# Mutating a nanobody against a ribosomal subunit interface protein

Target, the ribosomal subunit interface protein from Bacteriovoracales: MKCTITFRNLDHTEALDNKIKTKSEKLTKFLGPEATIKWVCWVEKKKQYAEAIVAHKSNSFIAKAESEDLYKTMDIVLDKISGQIEHAR

Starting nanobody, numbered sequentially along its chain: EVQLVESGGGLVQPGGSLRLSCAASGGLSSIYALGWFRQAPGKEREFVAAISIRTGITAYADSVKGRFTISADNSKNTAYLQMNSLKPEDTAVYYCAKQDDDGGRDWGQGTLVTVSS

Backbone model:
């Protein structure tokens, strides 16, 4: 799965980048290796936000979330996208 | 209820440009995301581009990346697909689709784009 990540007002680190890519791989079971995901992450008023756009052949799936912890935020986004994928079946 | 009406399709020569419009009755502020999809005769519908109305984040299919640009203008309740460097393989009916916060999706009627010499 091709994964791109943008940080709007967060420092970009290799460790953070690798963690995000690893979390995104859970969608490969649903969509296969040809799907793509684009993440944008930012901080606003002490909350950690993330939005992901997933594109696969005939579909796209978009979700956003926020929490106090970026990795938790990303898990929420991925759970939302997984639900959208299941409903599209 | 939000309805989507595509326009701007037509016949264009290879290397040419077109701008597709997707007018959203009921305003873009009620829509989480818009996408463009296309379907060539006898083929499955395929993803072209998407934009989050909330954040402005965009994504593109690899086949159109660098040639197509998706945008939205909330003041005109309209989303756009600027298509440059058009190729015969871009020939298709182009559909606008919306996504609600819950993942619900509605489609426009489509606009035909033909790229031929």
């Amino acid at each position: 799965m091709k994964c791109t990540i943008t940080f709007r007002n967060l420092d970009h680190t290799e460790a953070l980048d690798n963690k995000i890519k690893t979390k995104s791989e859970k969608l490969t079971k649903f969509l296969g290796p040809e799907a793509t995901i684009k993440w944008v992450c930012w901080v606003e008023k002490k909350k950690q936000y993330a939005e992901a756009i997933v594109a696969h052949k005939s579909n796209s799936f978009i979700a956003k979330a926020e929490s106090e912890d970026l990795y938790k935020t990303m898990d929420i986004v991925l759970d939302k996208i997984s639900g959208q994928i299941e409903h599209a079946r | 209820e939000v309805q989507l009406v595509e326009s701007g399709g037509g016949l264009v020569q290879p290397g040419g440009s077109l701008r597709l419009s997707c007018a959203a009755s009921g305003g873009l502020s009620s829509i989480y995301a818009l996408g463009w999809f296309r379907q060539a005769p006898g083929k499955e519908r395929e993803f072209v581009a998407a934009i989050s109305i909330r954040t402005g984040i965009t994504a593109y299919a690899d086949s159109v990346k660098g040639r197509f640009t998706i945008s939205a203008d909330n003041s005109k309740n309209t989303a756009y697909l600027q298509m440059n460097s058009l190729k015969p393989e871009d020939t298709a009916v182009y559909y606008c689709a919306k996504q609600d916060d819950d993942g619900g999706r509605d489609w426009g009627q489509g606009t035909l784009v033909t790229v031929s010499s």

All structures and outcomes here are model predictions, untested by experiment.

## Round 1: I57W + Q99I

The binder's Ile57 (CDR2) lay against target Lys38, Val40, Glu51 and Ile53, while Gln99 (CDR3) hydrogen-bonded to the target's Ile62 backbone. Verdict on I57W + Q99I: a large predicted loss. No reliable pose emerged. Tryptophan may have been too bulky, and isoleucine lacks a hydrogen-bonding side chain.

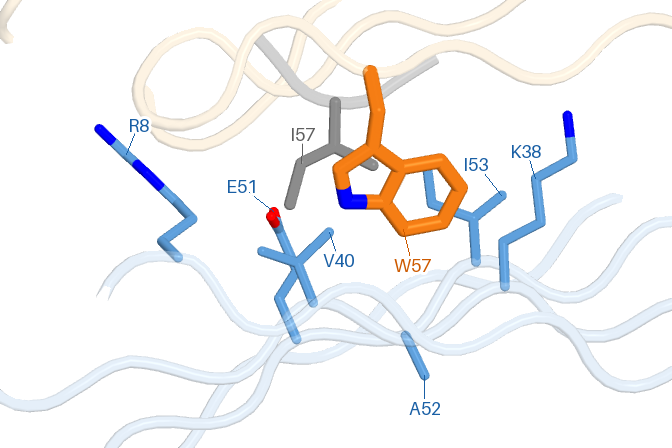
I57W, with the old side chain gray, the new one orange, and target residues including Lys38, Val40 and Ile53 blue. Only one of the repeated predictions is pictured each time, with dashes for its possible hydrogen bonds; the text counts only contacts that most of the models share.

## Round 2: A33Q + I57F + G103N + R105L

Besides Ile57, this round replaced Ala33 (CDR1), which rested on target Ile62, and two CDR3 residues: Gly103, which grazed target Gln84, and Arg105, hydrogen-bonded to the target's Ser60 backbone. The variant was predicted to bind far less strongly. Its placement was uncertain, leaving the cause unresolved.

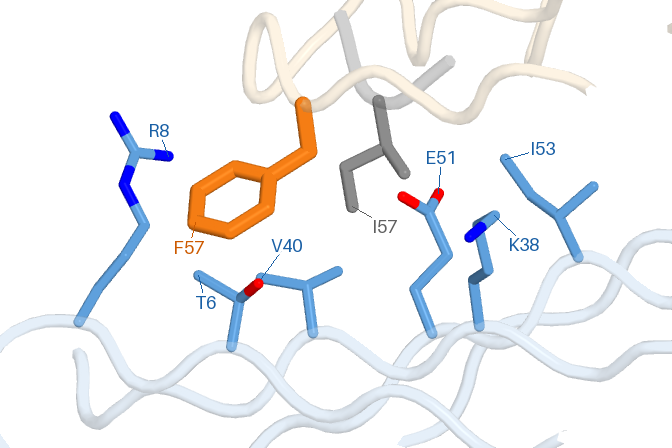
I57F near target Lys38, Val40, Glu51 and Ile53.

## Round 3: T55R + R105Y

Thr55 (CDR2) touched target Trp42 and hydrogen-bonded to target Glu51 and, through its own backbone, Arg8. Arg105 held the target's Ser60 backbone. My read of the prediction: probably a large loss in affinity. The complex could not be modelled reliably; perhaps arginine was too long to replace threonine's compact hydroxyl contact.

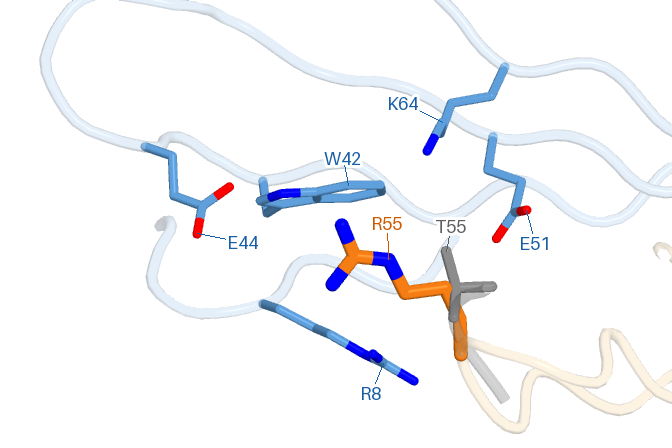
T55R near target Arg8, Trp42 and Glu51.

## Round 4: T55H + G103N

Thr55, bonded to target Glu51, changed alongside Gly103, which skimmed target Gln84. Relative to the incumbent, the modelled interaction was much weaker. No trustworthy contacts were available, though a ring might fit poorly in threonine's space.

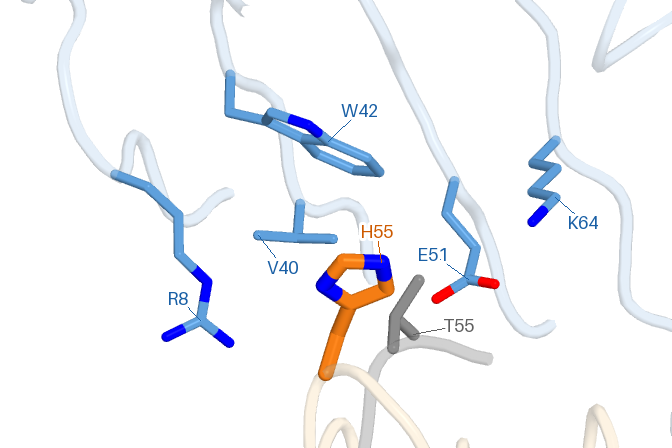
T55H near target Val40, Trp42 and Glu51.

## Round 5: A33G + T55R + A59G + R105V

Ala33 and Ala59 (CDR2) sat against target Ile62 and Ile53, respectively; Thr55 and Arg105 bonded to target Glu51 and Ser60. The computed verdict was a large loss, without a dependable pose. Removing small hydrophobic contacts and hydrogen bonds together may have cost too much.

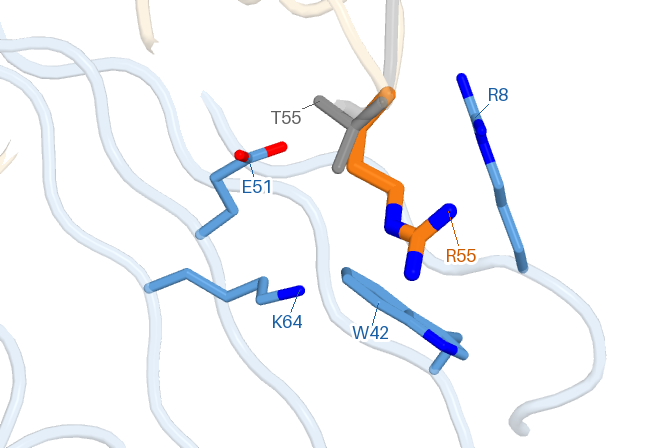
T55R beside target Trp42, Glu51 and Lys64.

## Round 6: A33L + A50L + I57V + G103S

Ala50 (CDR2) lightly touched target Ile53 and Ser60. Ala33, Ile57 and Gly103 met the target at Ile62, around Val40 and marginally at Gln84. This variant was expected to bind much less strongly, and its pose was unresolved. The leucines may have crowded the target's strands, while valine may have underfilled isoleucine's site.

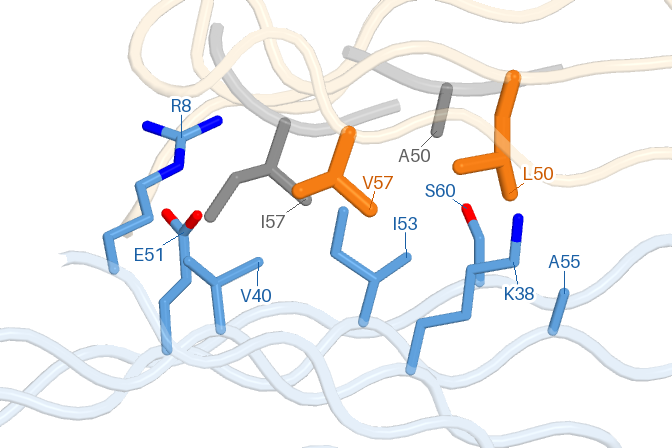
I57V and A50L near target Val40, Ile53 and Ser60.

## Round 7: I57Y + G103M

Ile57 covered the target's Val40 and Ile53, whereas Gly103 hardly reached its Gln84. I read the prediction as a steep drop in affinity. Again no pose was convincing, possibly because an aromatic ring suited that patch poorly.

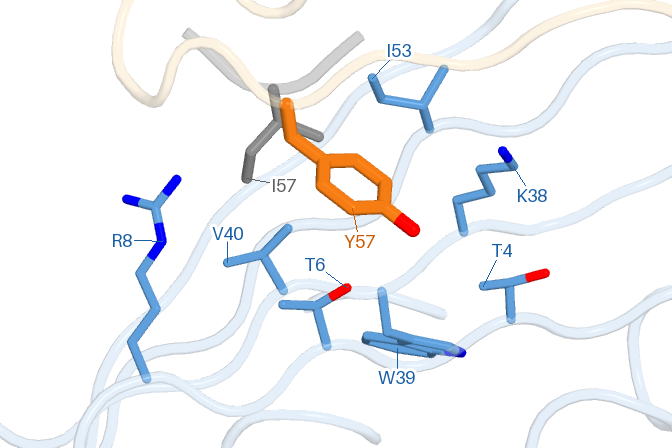
I57Y near target Lys38, Val40 and Ile53.

## Round 8: D101E + G104N

Neither Asp101 nor Gly104, both in CDR3, contacted the target consistently. Compared with the incumbent, still the starting design, the predicted interaction was stronger, and both mutations were carried forward.

Glu101 formed a salt bridge with target Lys64, plausibly because its extra methylene extended the carboxylate's reach. Asn104 found no steady partner, while Arg105 gained a hydrogen bond to target Asn59. Neither mutation was tested alone.

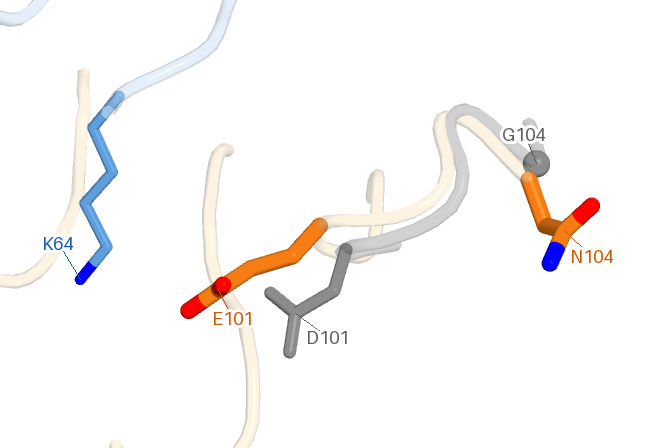
D101E and G104N with target Lys64.

## Round 9: R54E + T58S

In CDR2, Arg54 had no lasting target contact, and Thr58's backbone hydrogen-bonded to target Lys38. Verdict: a predicted gain, making this the incumbent.

Glu54 formed a salt bridge with target Lys64, and Ser58 kept the backbone bond. The binder's framework Phe47 shifted its backbone pairing from target Lys57 to target Ser58. Swapping positive for negative charge near a lysine likely helped, though the two mutations were not separated.

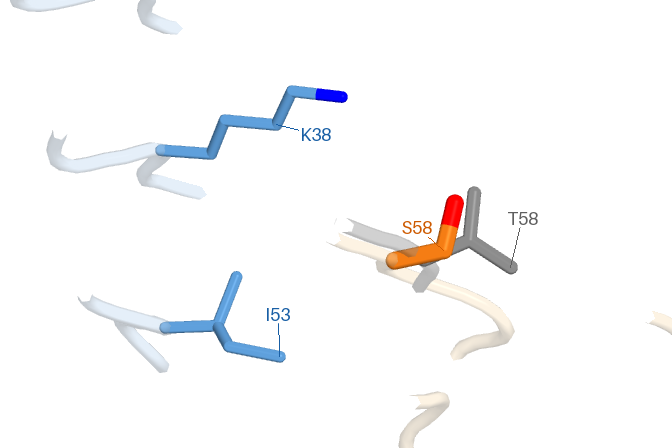
T58S near target Lys38 and Ile53.

## Round 10: Y32R + T55V

Tyr32 (CDR1) lay along target Ile62, Ala63 and Lys64, bonding to that strand's backbone. Both it and Thr55 hydrogen-bonded to target Glu51. The variant was predicted to bind less strongly.

Arg32 still touched target Ile62 but brought positive charge near target Lys64. Val55 retained packing without the bond to target Glu51. Repulsion, lost hydrogen bonds or both could explain the decline.

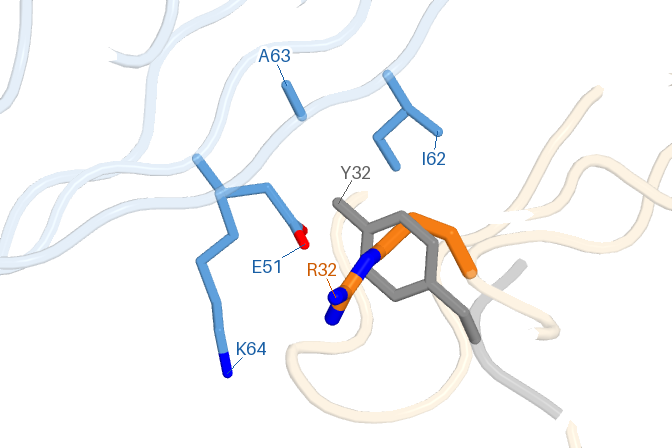
Y32R near target Glu51, Ile62, Ala63 and Lys64.

## Round 11: S52N + R105K

Ser52 (CDR2) hydrogen-bonded to target Glu51, and Arg105 to target Asn59 and the Ser60 backbone. My read: probably no real difference in predicted affinity, so the incumbent stayed.

Asn52 kept the bond to target Glu51 and added packing, while Tyr32 lost its bond there. Lys105 held only the target's Ser60 backbone. Gains and losses apparently balanced.

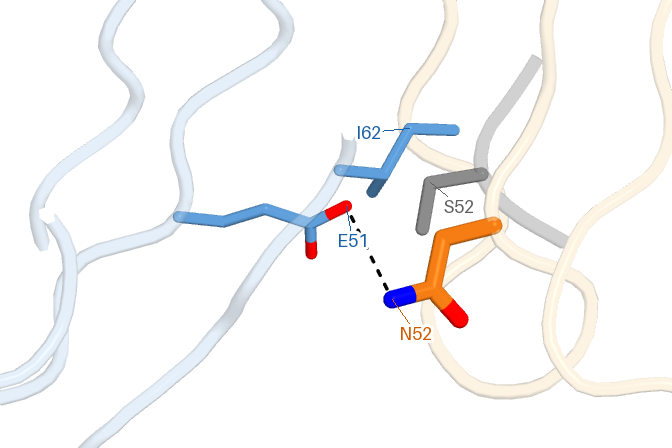
S52N near target Glu51 and Ile62.

## Round 12: S52N + D102R

Ser52, bonded to target Glu51, changed with Asp102 (CDR3), which had no regular partner. The modelled interaction was neither clearly stronger nor weaker, and the incumbent remained.

Asn52 kept its bond and nestled against target Glu51 and Ile62, but Tyr32 again lost its bond to that glutamate. Arg102 only brushed target Gln84 and His87, perhaps too lightly to matter.

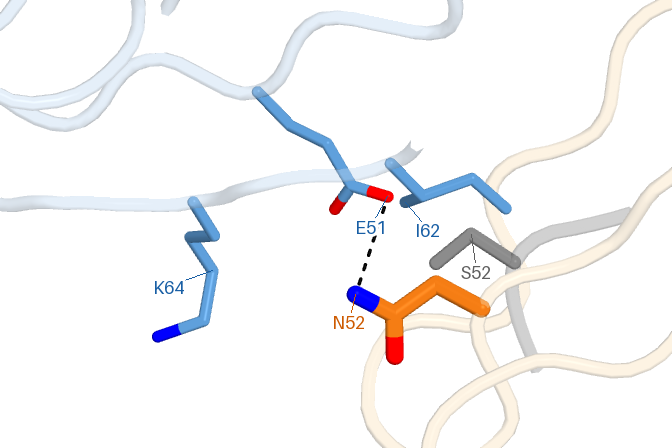
S52N near target Glu51, Ile62 and Lys64.

## Round 13: A50W + I57D + A59Q + Q99F

Ile57 covered target Lys38, Trp39, Val40 and Ile53. Ala59 and, faintly, Ala50 also met target Ile53; Gln99 now only grazed target Ile62 and Gln84. The predicted verdict was a heavy loss, with no credible pose. Adding charge and bulk over a largely hydrophobic patch was a plausible cause.

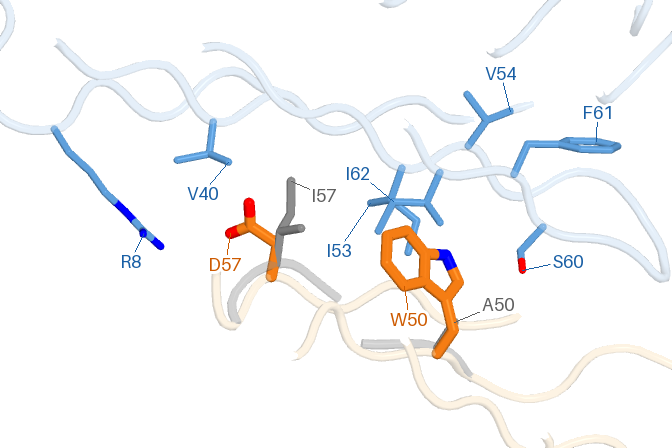
I57D and A50W, laid onto the earlier design's pose, near target Val40, Ile53 and Ser60.

## Round 14: I57W + R105H

Ile57 occupied the target's Val40 and Ile53 patch, and Arg105 bonded to its Asn59 and Ser60. The variant was expected to bind far more weakly.

Trp57 touched target Lys38 and Val40 but lost Trp39 and Ile53, while His105 scarcely reached target Ser60. Tryptophan's shape and histidine's shorter reach may both have hurt.

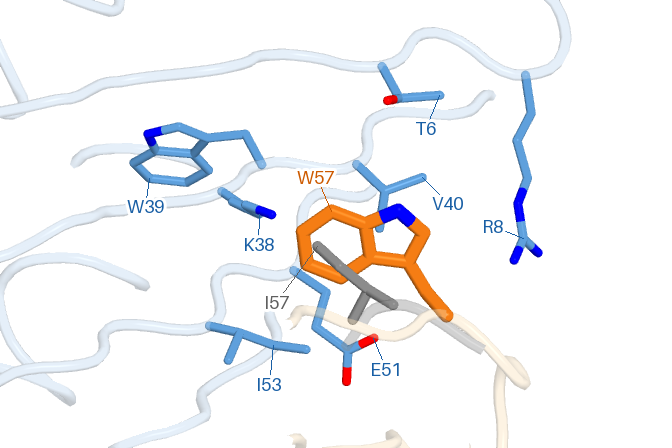
I57W near target Lys38, Trp39, Val40 and Ile53.

## Round 15: A33H + R105V

Ala33 rested on target Ile62, and Arg105 bonded to target Asn59 and Ser60. My reading: probably a large fall in computed affinity.

His33 kept its contact and added a hydrogen bond to target Ser60, but Val105 made no steady contact and Tyr32 lost bonds to target Glu51 and Ala63. Those losses presumably outweighed the new bond.

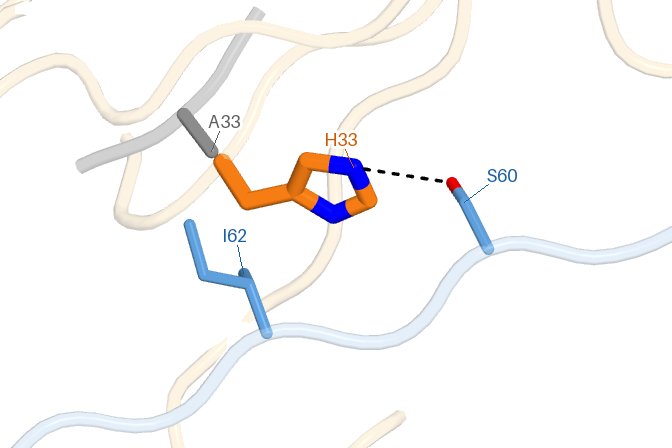
A33H near target Ser60 and Ile62.

## Round 16: Y32E + A33G + I57L + S58T

Tyr32 and Ala33 shared target Ile62, with the tyrosine also bonded to target Glu51. Ile57 covered target Val40 and Ile53, and binder Ser58 bonded to target Lys38. Against the incumbent, predicted binding was about unchanged, so nothing was kept.

Leu57 preserved most of the packing, and Thr58 the backbone bond. Yet Glu32 traded tyrosine's contacts for like-charge proximity to target Glu51, Gly33 nearly lost touch, and Glu101 lost its salt bridge. The contacts did not explain this tolerance.

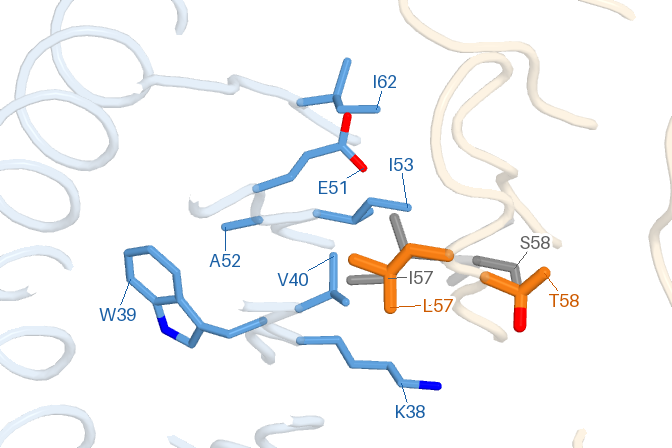
I57L and S58T near target Lys38, Val40, Ala52 and Ile53.

## Round 17: S52N + E101R + D102R + R105K

Glu101 formed a salt bridge with target Lys64, and Asp102 had no steady partner. Ser52 bonded to target Glu51, and Arg105 to target Asn59 and Ser60. Verdict: a predicted gain, and all four mutations were kept.

Arg101's backbone hydrogen-bonded to target Gln84, and Arg102 settled against target His87, both helix residues. Asn52 and Lys105 maintained the bonds to target Glu51 and Ser60. The other mutations had been neutral in pairs, suggesting that E101R, alone or in combination, helped CDR3 engage the helix.

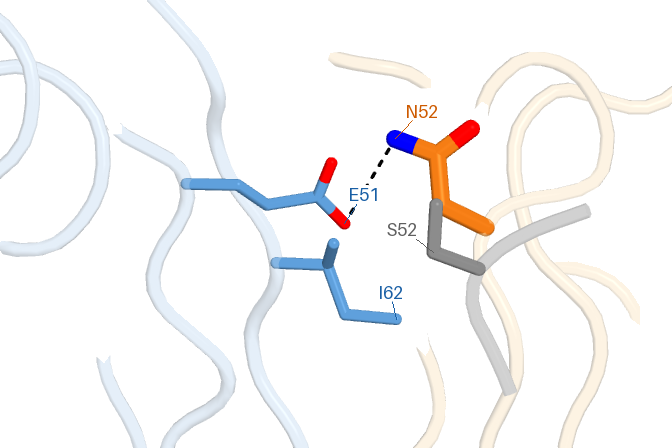
S52N beside target Glu51 and Ile62.

## Final design

The round 17 variant was best overall, predicted to bind far better than the start. It carried S52N + R54E + T58S + D101R + D102R + G104N + R105K.

Final sequence: EVQLVESGGGLVQPGGSLRLSCAASGGLSSIYALGWFRQAPGKEREFVAAINIETGISAYADSVKGRFTISADNSKNTAYLQMNSLKPEDTAVYYCAKQDRRGNKDWGQGTLVTVSS

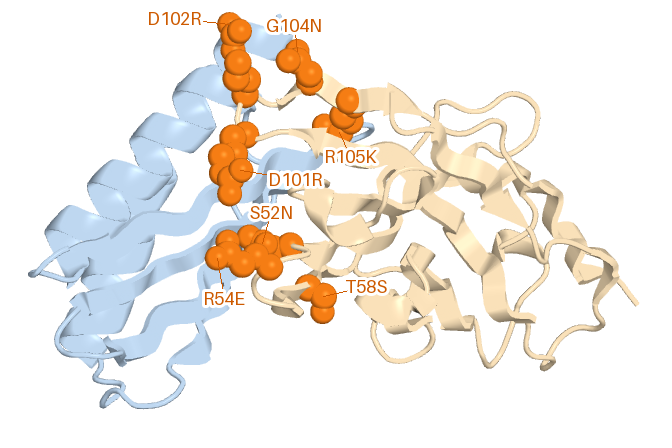
The final complex, with the target pale blue, the binder pale orange and side chains differing from the start as orange spheres.

## What this target wants

The predictions favored compact side chains against the target's strands: isoleucine or leucine at binder position 57 over target Val40, and small residues at 33, 50 and 59 near target Ile62 and Ile53. Target Glu51 was best served by short hydrogen-bond donors, threonine at 55 and serine or asparagine at 52. Arginine or lysine at 105 reached the target's Ser60 backbone.

The binder's framework also contributed, although it was never varied: Phe37 and Phe47 lay around the target's Lys57 to Ser60 turn, and Asp62 paired with target Lys2. Binder Tyr32 touched target Ile62 but was replaceable in one combination.

The predicted gains all involved loop positions that initially lacked steady contacts. Glutamates at 54 and 101 could pair with target Lys64, but the final model showed neither bridge, instead using Arg101, Arg102 and Asn104 to engage target Gln84 and His87.

The predictions disfavored designs with aromatics, aspartate or valine at 57, replacements for Thr55, bulk at 33 or 50, or hydrophobic residues or histidine at 105. Changes at 99 and 103 also appeared only in losing variants. Since every mutation came with others, these preferences remained inferences.